Biochemist: The target is an ASCH domain-containing protein from Pseudomonadota, possibly just one domain of it: MKKLHLVLAGRWYDKIAQGEKTSEYRECKPYWNDRLGRVAYDIGSGARYSVVFHRGYTARTMEFVIDDVFQTTAKNDLNLPRVWEIKLGTKIS

The starting design is a 90-residue minibinder: MRRLSPAAYAAARRRVAGAGLKSSGEKRAYFELMLEREDYEGAFLVLLLEIERRRPDFDEDEFIRSFRRLSRDPESARSFVEAQFEFLNQ

In silico complex, binder last:
């Protein structure tokens, strides 16, 4: 299973760990368009992906299945009109 | 991938610190060169030194242990250093 590593500030990390937050968001800028576009393509082609969240610069991690990756105009915690959404599935660890 | 001994790690750290990387552009260019060469230890050292510079109260021992654990898998090492570099430059 392919893995995407992401780093979260502690507040957002803790919200995901507690189940309060079920999606993670990124700006639609070239870096994320390239990385998340590839992830979205691979998932759409049948690949399984997980995300490993790192709590800032600490050794703490947690891992979730990625259910979907797509661009959206829905309300988001970045307060941007268009973002990448990483929809989280089952917690692996 | 062969892990560095403590002495080799300290020497590698001194070399990166001595490279004279002054601008954000130079640091990014050096980081990307390390990725191209699949030198994830080198890429990690750029991160470590920059985080130490920006956050002098940073506990680097925990951060180093995290990298060393996941770096047994080169794909994880690459993904990790890329993610941390982007987090640092937000």
């Amino acid at each position: 299973m392919k893995k995407l590593h992401l780093v979260l500030a502690g507040r957002w990390y803790d919200k995901i760990a507690q189940g309060e937050k079920t999606s993670e968001y990124r700006e639609c800028k070239p870096y994320w368009n390239d990385r998340l576009g590839r992830v979205a393509y691979d998932i759409g082609s049948g690949a399984r992906y997980s995300v490993v969240f790192h709590r800032g610069y600490t050794a703490r991690t947690m891992e979730f299945v990625i259910d979907d990756v797509f661009q959206t105009t829905a309300k988001n915690d970045l307060n941007l009109p268009r973002v990448w959404e990483i929809k989280l599935g089952t917690k692996i660890s | 991938m062969r892990r560095l001994s403590p002495a080799a790690y300290a020497a590698a750290r001194r070399r990166v610190a001595g490279a004279g990387l002054k601008s954000s552009g130079e640091k990014r260019a050096y980081f990307e060169l390390m990725l191209e060469r699949e030198d994830y230890e080198g890429a990690f050292l750029v991160l470590l030194l920059e985080i130490e510079r920006r956050r002098p109260d940073f506990d680097e021992d925990e951060f180093i242990r995290s990298f060393r654990r996941l770096s047994r898998d080169p794909e994880s090492a690459r993904s990790f250093v890329e993610a941390q570099f982007e987090f640092l430059n937000q």

How does it sit?

Structural biologist: Every structure and binding effect here is computed, not measured. The binder's helix 5 lies along the target's His5 to Ala9 stretch and reaches its Tyr31. Helices 3 and 4 and the loop between them meet the target loop carrying Tyr57, Thr58 and Ala59. Each design is compared with the best so far, the reference.

Biochemist: Does F63V hurt binding?

Structural biologist: Yes, badly: the prediction no longer settles on a bound arrangement. Phe63, in helix 4, packs against target Tyr57. Valine is probably too short to fill that space, and its branching suits a helix poorly.

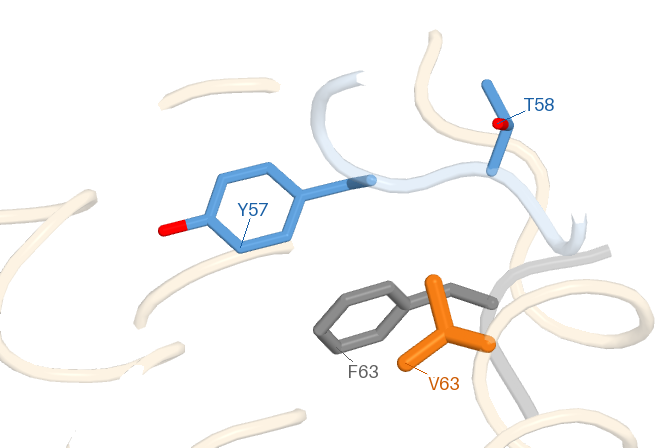
F63V near target Tyr57 and Thr58, with the old side chain gray, the new one orange and target residues blue. Each close-up shows one of several predicted models, with close polar atoms joined by dashes; the text goes by what most predictions agree on, which may be fewer bonds.

Biochemist: Does I51V/E62V/E86R bind more tightly than the reference?

Structural biologist: No; predicted binding is far weaker, and the docking is uncertain. In the reference, Ile51 touches target Tyr57, Glu62 hydrogen-bonds to the backbone of target Ala59, and Glu86 rests on target Tyr31. Valine's side chain cannot hydrogen-bond, but the blame could lie with any of the three.

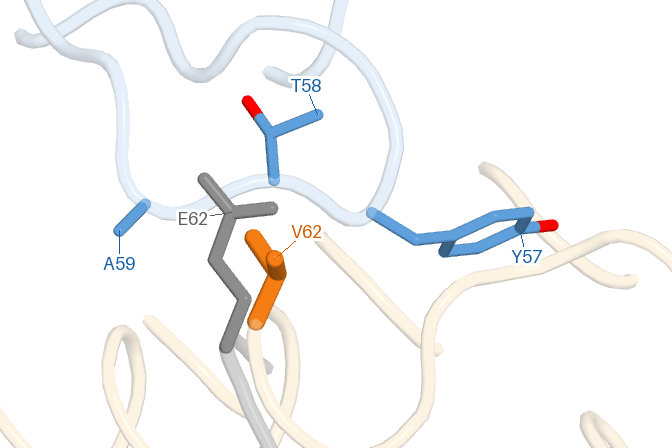
E62V laid onto the earlier design's pose, beside target Tyr57, Thr58 and Ala59.

Biochemist: Is complex formation favoured by R55Q/F63L/S79D?

Structural biologist: Favoured, in the prediction, and this becomes the reference. Asp79, in helix 5, keeps serine's hydrogen bond to the target's His5 backbone and adds a salt bridge to target Arg35, a plausible source of the gain. Gln55 only grazes target Tyr57, while Leu63 still packs on it, so position 63 need not be aromatic.

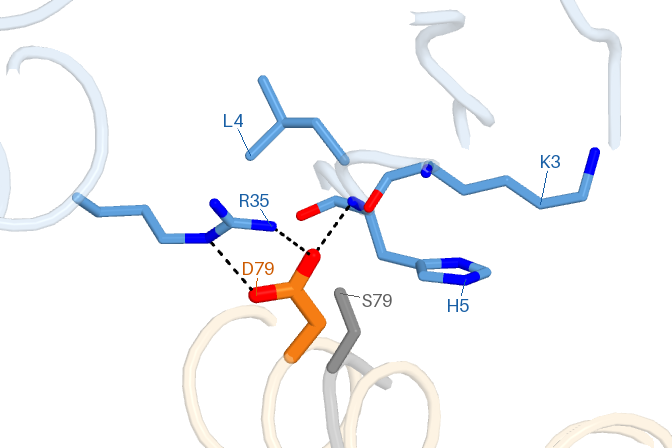
S79D with target Lys3, Leu4, His5 and Arg35.

Biochemist: Is F58W/L70Q harmful?

Structural biologist: Yes, predicted binding suffers greatly, with no reliable complex. Binder Phe58, in a loop, only brushes target Tyr57, and Leu70 brushes target His5 and His54. Such light contacts explain little; the binder's own packing may be disturbed.

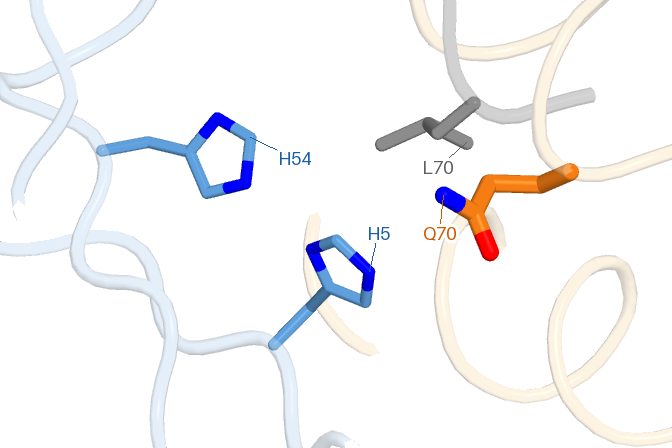
L70Q beside target His5 and His54.

Biochemist: Does S76I/E82Q give tighter binding?

Structural biologist: No, it is predicted to be much weaker, and the binder's placement is doubtful. Ser76 hydrogen-bonds to target His5, which isoleucine's side chain cannot do. Glu82 lies against target Tyr31, and glutamine keeps its shape without its charge. Their effects cannot be separated.

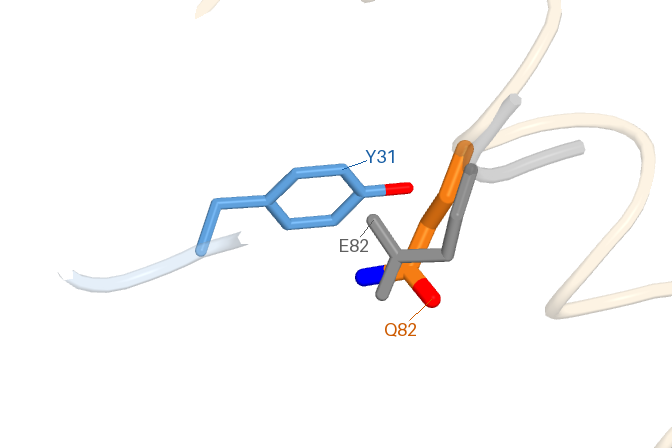
E82Q beside target Tyr31.

Biochemist: Does E62D/L70Y/D79N favour or disfavour the complex?

Structural biologist: It disfavours it in the model. Asp62 keeps the bond to target Ala59, and Tyr70 gains packing around target His5 and His54 plus a hydrogen bond to target Thr61. But neutral Asn79 gives up both the Arg35 salt bridge and the His5 backbone bond, and neighbouring helix 5 contacts go too. Those losses may outweigh the tyrosine's additions.

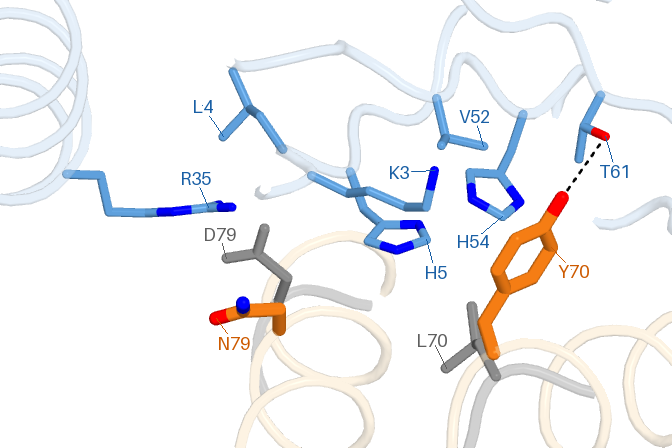
L70Y and D79N among target His5, Arg35, Val52, His54 and Thr61.

Biochemist: Does Q84L hurt?

Structural biologist: No, it is predicted to help, and it is carried forward. Gln84, in helix 5, touched target Val7 and hydrogen-bonded to the target's Gly56 backbone. Leucine packs on target Tyr57 instead, as binder Phe58 now does, and binder Glu86 gains a salt bridge to target Lys29. Nonpolar cover for that tyrosine seems worth more than the lost bond.

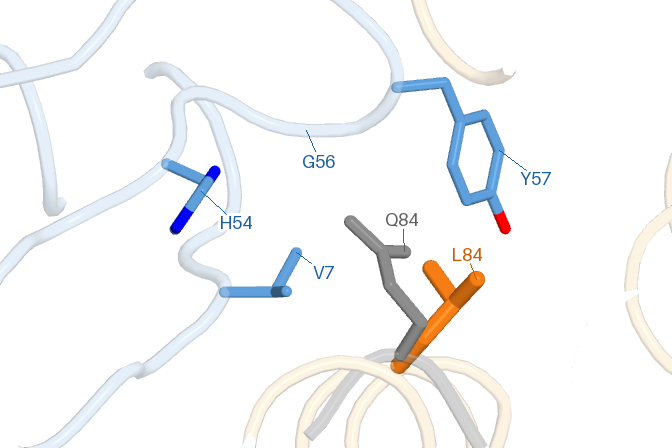
Q84L with target Val7, His54, Gly56 and Tyr57.

Biochemist: Is binding tighter with F80M/E82D/F87M?

Structural biologist: No; it is computed to be far weaker, without a trustworthy binding mode. Phe80 lies on target His54, and Phe87 nestles among target Val7, Leu8, Ala9, Gly56 and Tyr57. Flexible methionines may replace flat rings poorly, and Asp82 may be too short for glutamate's hydrogen bond to target Tyr31.

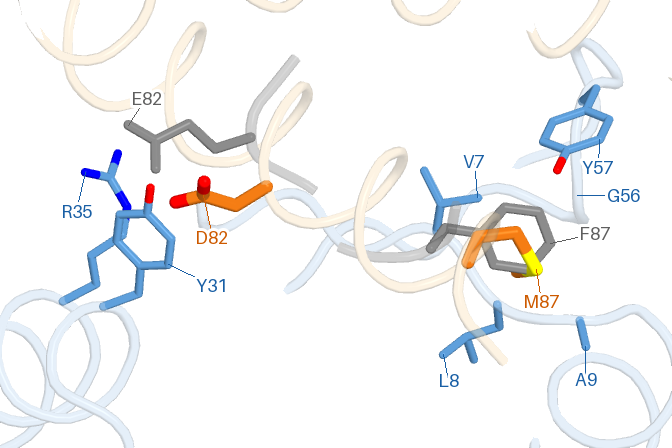
F87M and E82D with target Val7, Leu8, Ala9, Tyr31 and Tyr57.

Biochemist: Is the complex favoured by F87A alone?

Structural biologist: Strongly disfavoured; the prediction finds no convincing fit. This isolates Phe87, whose ring bridges the target's Val7 to Ala9 stretch and its Tyr57 loop. A methyl group would leave that space largely empty, so I infer that the ring is an anchor.

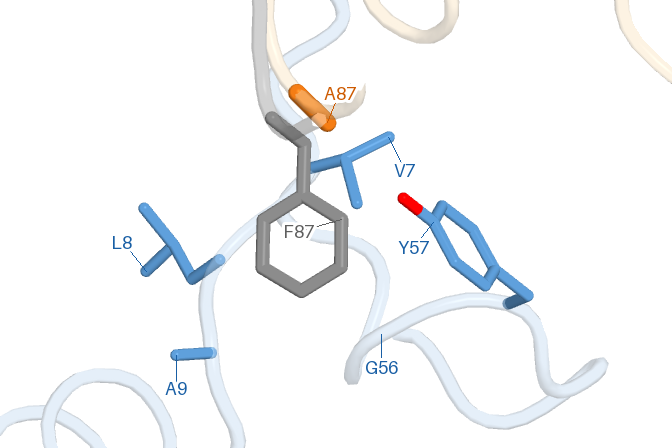
F87A with target Val7, Leu8, Ala9, Gly56 and Tyr57.

Biochemist: Does E82R damage binding?

Structural biologist: No, predicted binding is essentially unchanged, so Glu82 stays. Arginine still packs on target Tyr31, now hydrogen-bonding through backbone, and forms a salt bridge with target Asp34. However, it sits close to the positive target Arg35, and binder Glu86 loses its link to Lys29. The gains and costs appear to cancel.

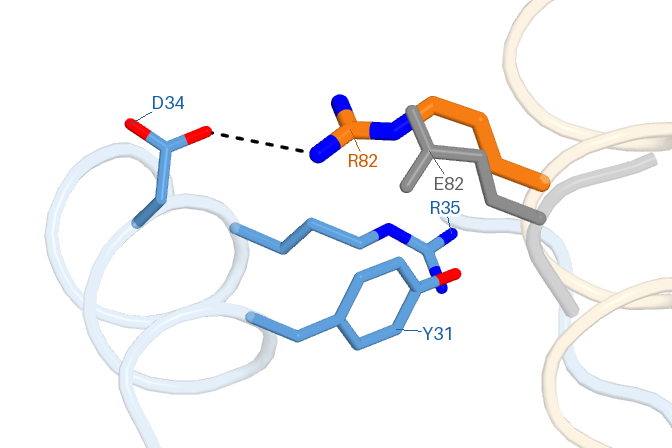
E82R with target Tyr31, Asp34 and Arg35.

Biochemist: Does E62Y/R69E bind more tightly than the reference?

Structural biologist: No, far more weakly, by prediction. Tyr62 still packs on target Thr58 and Ala59, but trades the Ala59 backbone bond for one to target His54. Glu69 loses arginine's faint contacts. Binder Phe58 and Ala83 also leave target Tyr57 and Leu6, suggesting a shift that new contacts elsewhere don't repay.

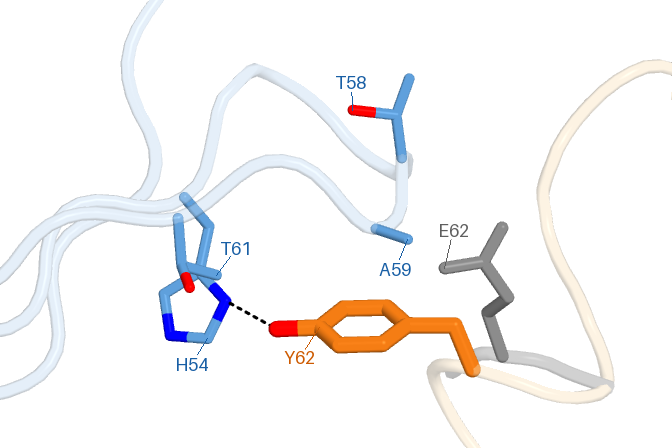
E62Y, with the old binder laid onto the new pose, near target His54, Thr58, Ala59 and Thr61.

Biochemist: Is association favoured by S66L/D79V?

Structural biologist: It is heavily disfavoured in the model. Leu66 packs on target Ala59, which serine scarcely reached. Val79 still touches target His5 but forms neither the backbone bond nor the Arg35 salt bridge. Binder Glu82 pairs with Arg35 instead and stops packing on target Tyr31. Again, losing Asp79 is a likely cause.

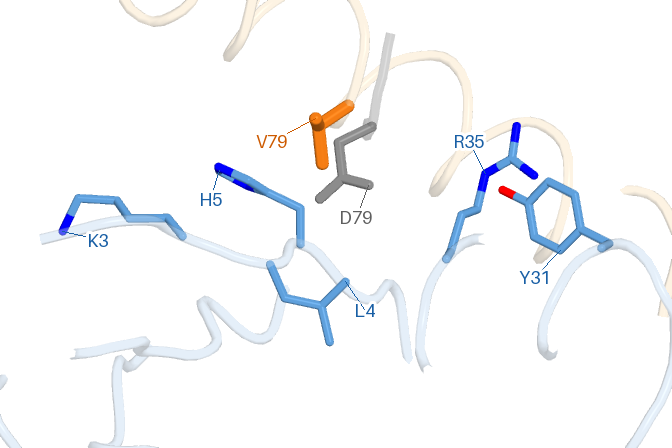
D79V with target Lys3, Leu4, His5, Tyr31 and Arg35.

Biochemist: Does Q55Y/A83F/F87I hurt binding?

Structural biologist: Yes, severely in the prediction, which cannot place the binder with any certainty. Gln55 is peripheral, but little Ala83 sits against target Leu6, where a ring may not fit. Isoleucine also removes the Phe87 ring, which could be enough by itself.

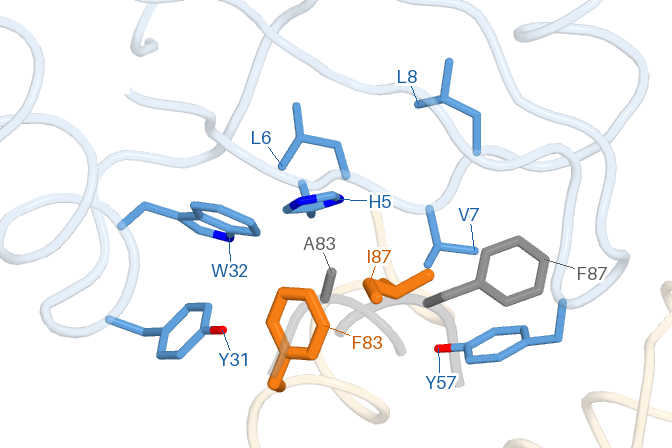
F87I and A83F with target His5, Leu6, Val7, Tyr31, Trp32 and Tyr57.

Biochemist: And does L70V/S76D bind more tightly?

Structural biologist: Yes, it is predicted to, and it becomes the reference. Ser76 hardly touches target His5 in the previous reference, whereas Asp76 packs against it and hydrogen-bonds to it; a carboxylate is a good partner for a histidine NH. The smaller Val70 draws back from His5, perhaps making room. Binder Arg69 also gains a bond to the target's Ala59 backbone.

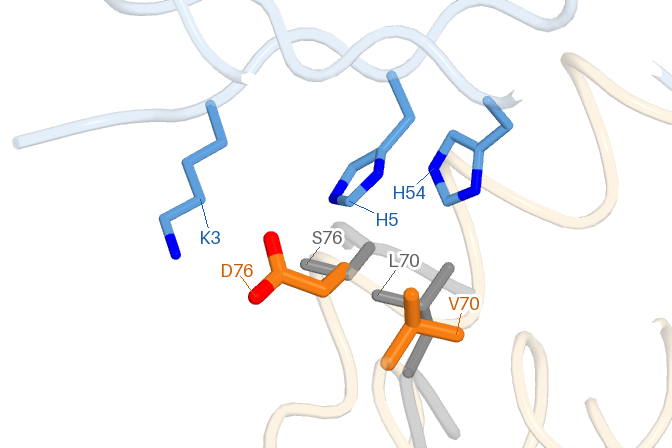
L70V and S76D with target Lys3, His5 and His54.

Biochemist: Does S66Q/D79W/F80N favour complex formation?

Structural biologist: No, the modelled complex is strongly disfavoured. Gln66 swaps a bond to the target's Thr58 backbone for one to its His54. Trp79 packs on target Leu4, His5 and Arg35 without aspartate's polar links, and Asn80 scarcely reaches His54. Binder Glu62 and Leu63 also lose their bonds to the Tyr57 loop, so both helices appear to loosen.

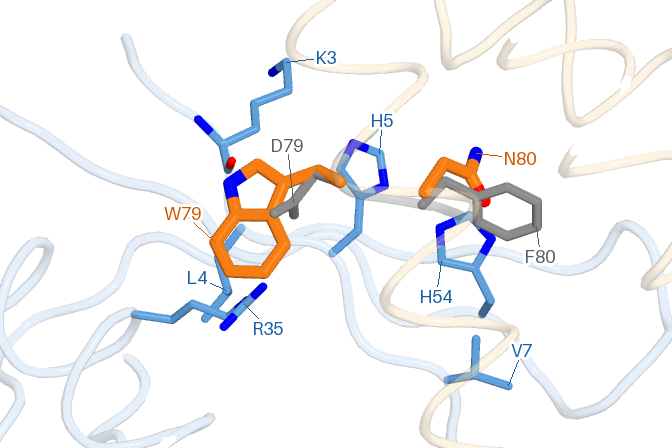
D79W and F80N with target Leu4, His5, Arg35 and His54.

Biochemist: Is L63R/F87N detrimental?

Structural biologist: Yes, greatly, with no dependable complex predicted. Leu63 and Phe87 both pack on target Tyr57, and Leu63 also shares a backbone hydrogen bond with it. Putting a charge and a small amide into this nonpolar cluster probably undoes it.

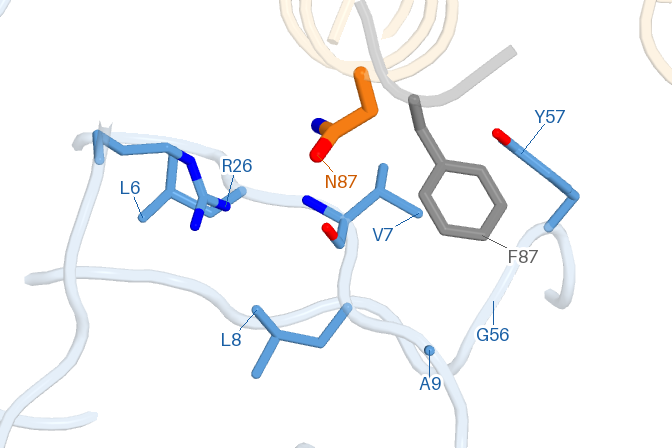
F87N with target Val7, Leu8, Ala9, Gly56 and Tyr57.

Biochemist: Does A19L/R28K/E86I bind more tightly than the reference?

Structural biologist: Yes, predicted binding is tighter, and all three are kept. Glu86 lay on target Tyr31; Ile86 packs on both Tyr31 and Trp32, aromatic rings that suit a hydrocarbon side chain. Positions 19 and 28, in helices 1 and 2, make no lasting target contact before or after. Ile86 is the likeliest cause, though the others could act through the fold.

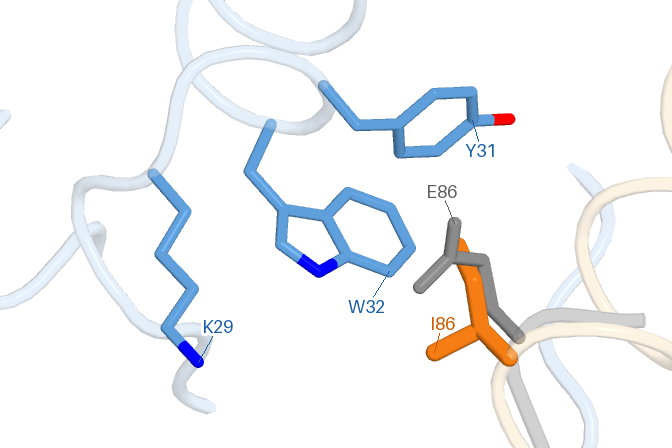
E86I with target Lys29, Tyr31 and Trp32.

Biochemist: Is the complex favoured or disfavoured by I51Y/D76V?

Structural biologist: Sharply disfavoured in the prediction, with the binding geometry unresolved. Valine cannot keep Asp76's hydrogen bond to target His5, echoing the earlier design with isoleucine there. Tyrosine may also crowd the spot where Ile51 meets target Tyr57.

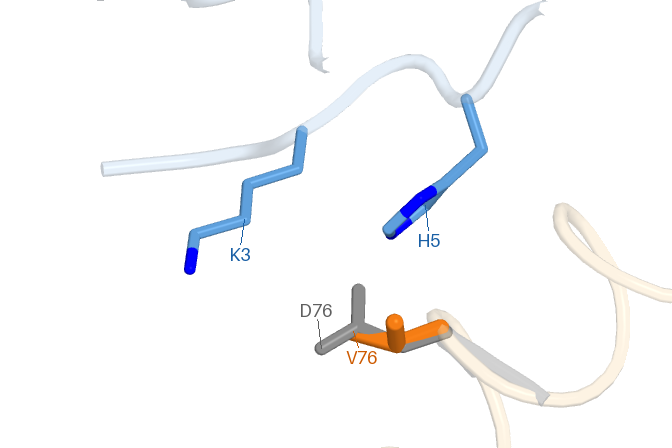
D76V laid onto the earlier design's pose, near target Lys3 and His5.

Biochemist: Does E62Y/F80M/L88F hurt?

Structural biologist: Yes, predicted binding is far worse, and no credible arrangement emerges. It replaces Glu62, bonded to target Ala59, and Phe80, packed on target His54, while enlarging Leu88 at the fringe of target Tyr57. E62Y and F80M each appeared in a poor design before, but never alone.

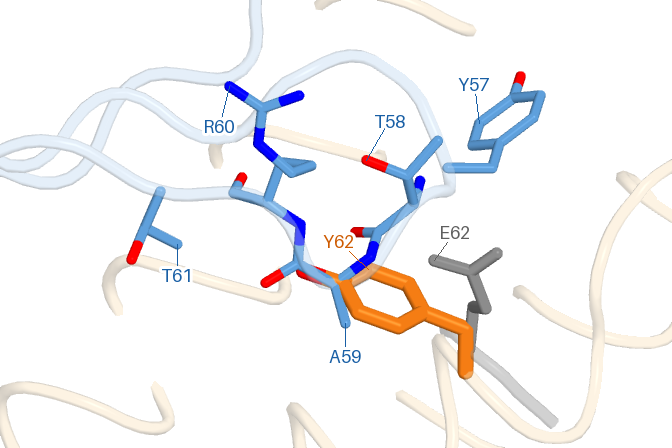
E62Y laid onto the earlier design's pose, beside target Tyr57, Thr58, Ala59, Arg60 and Thr61.

Biochemist: Which design is best overall?

Structural biologist: The one carrying A19L/R28K/R55Q/F63L/L70V/S76D/D79 in place of Ser79, together with Q84L/E86I. It is predicted to bind far better than the start, with a confidently modelled interface. Its sequence is: MRRLSPAAYAAARRRVAGLGLKSSGEKKAYFELMLEREDYEGAFLVLLLEIERRQPDFDEDELIRSFRRVSRDPEDARDFVEALFIFLNQ

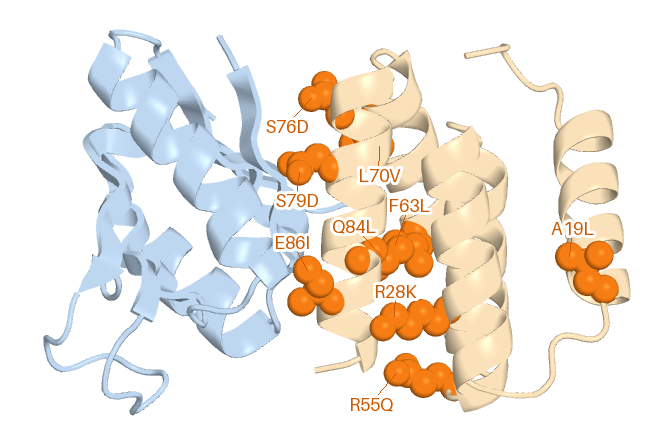
The whole final complex, target pale blue and binder pale orange, with side chains that differ from the start as orange spheres.

Biochemist: So what does this target want from a binder?

Structural biologist: The predictions favour a nonpolar cluster around target Tyr57: binder Ile51, Leu63, Leu84 and especially Phe87, which also reaches target Val7 to Ala9. Along helix 5 they favour Asp76 and Asp79 facing target His5, with Asp79 also pairing with Arg35. Phe80 covers target His54, a small Ala83 fits against Leu6, and Ile86 lies on Tyr31 and Trp32. Position 82 takes glutamate or arginine beside Tyr31, while Glu62 and Ser66 hold the backbone of the target's Tyr57 loop.

They argue against shrinking position 87, valine at 63, nonpolar residues at 76 or 79, and trading backbone hydrogen bonds for bulk at 62 or 79. The evidence is firmest for positions 63, 82, 84 and 87, which were changed singly; the rest is inferred from combinations.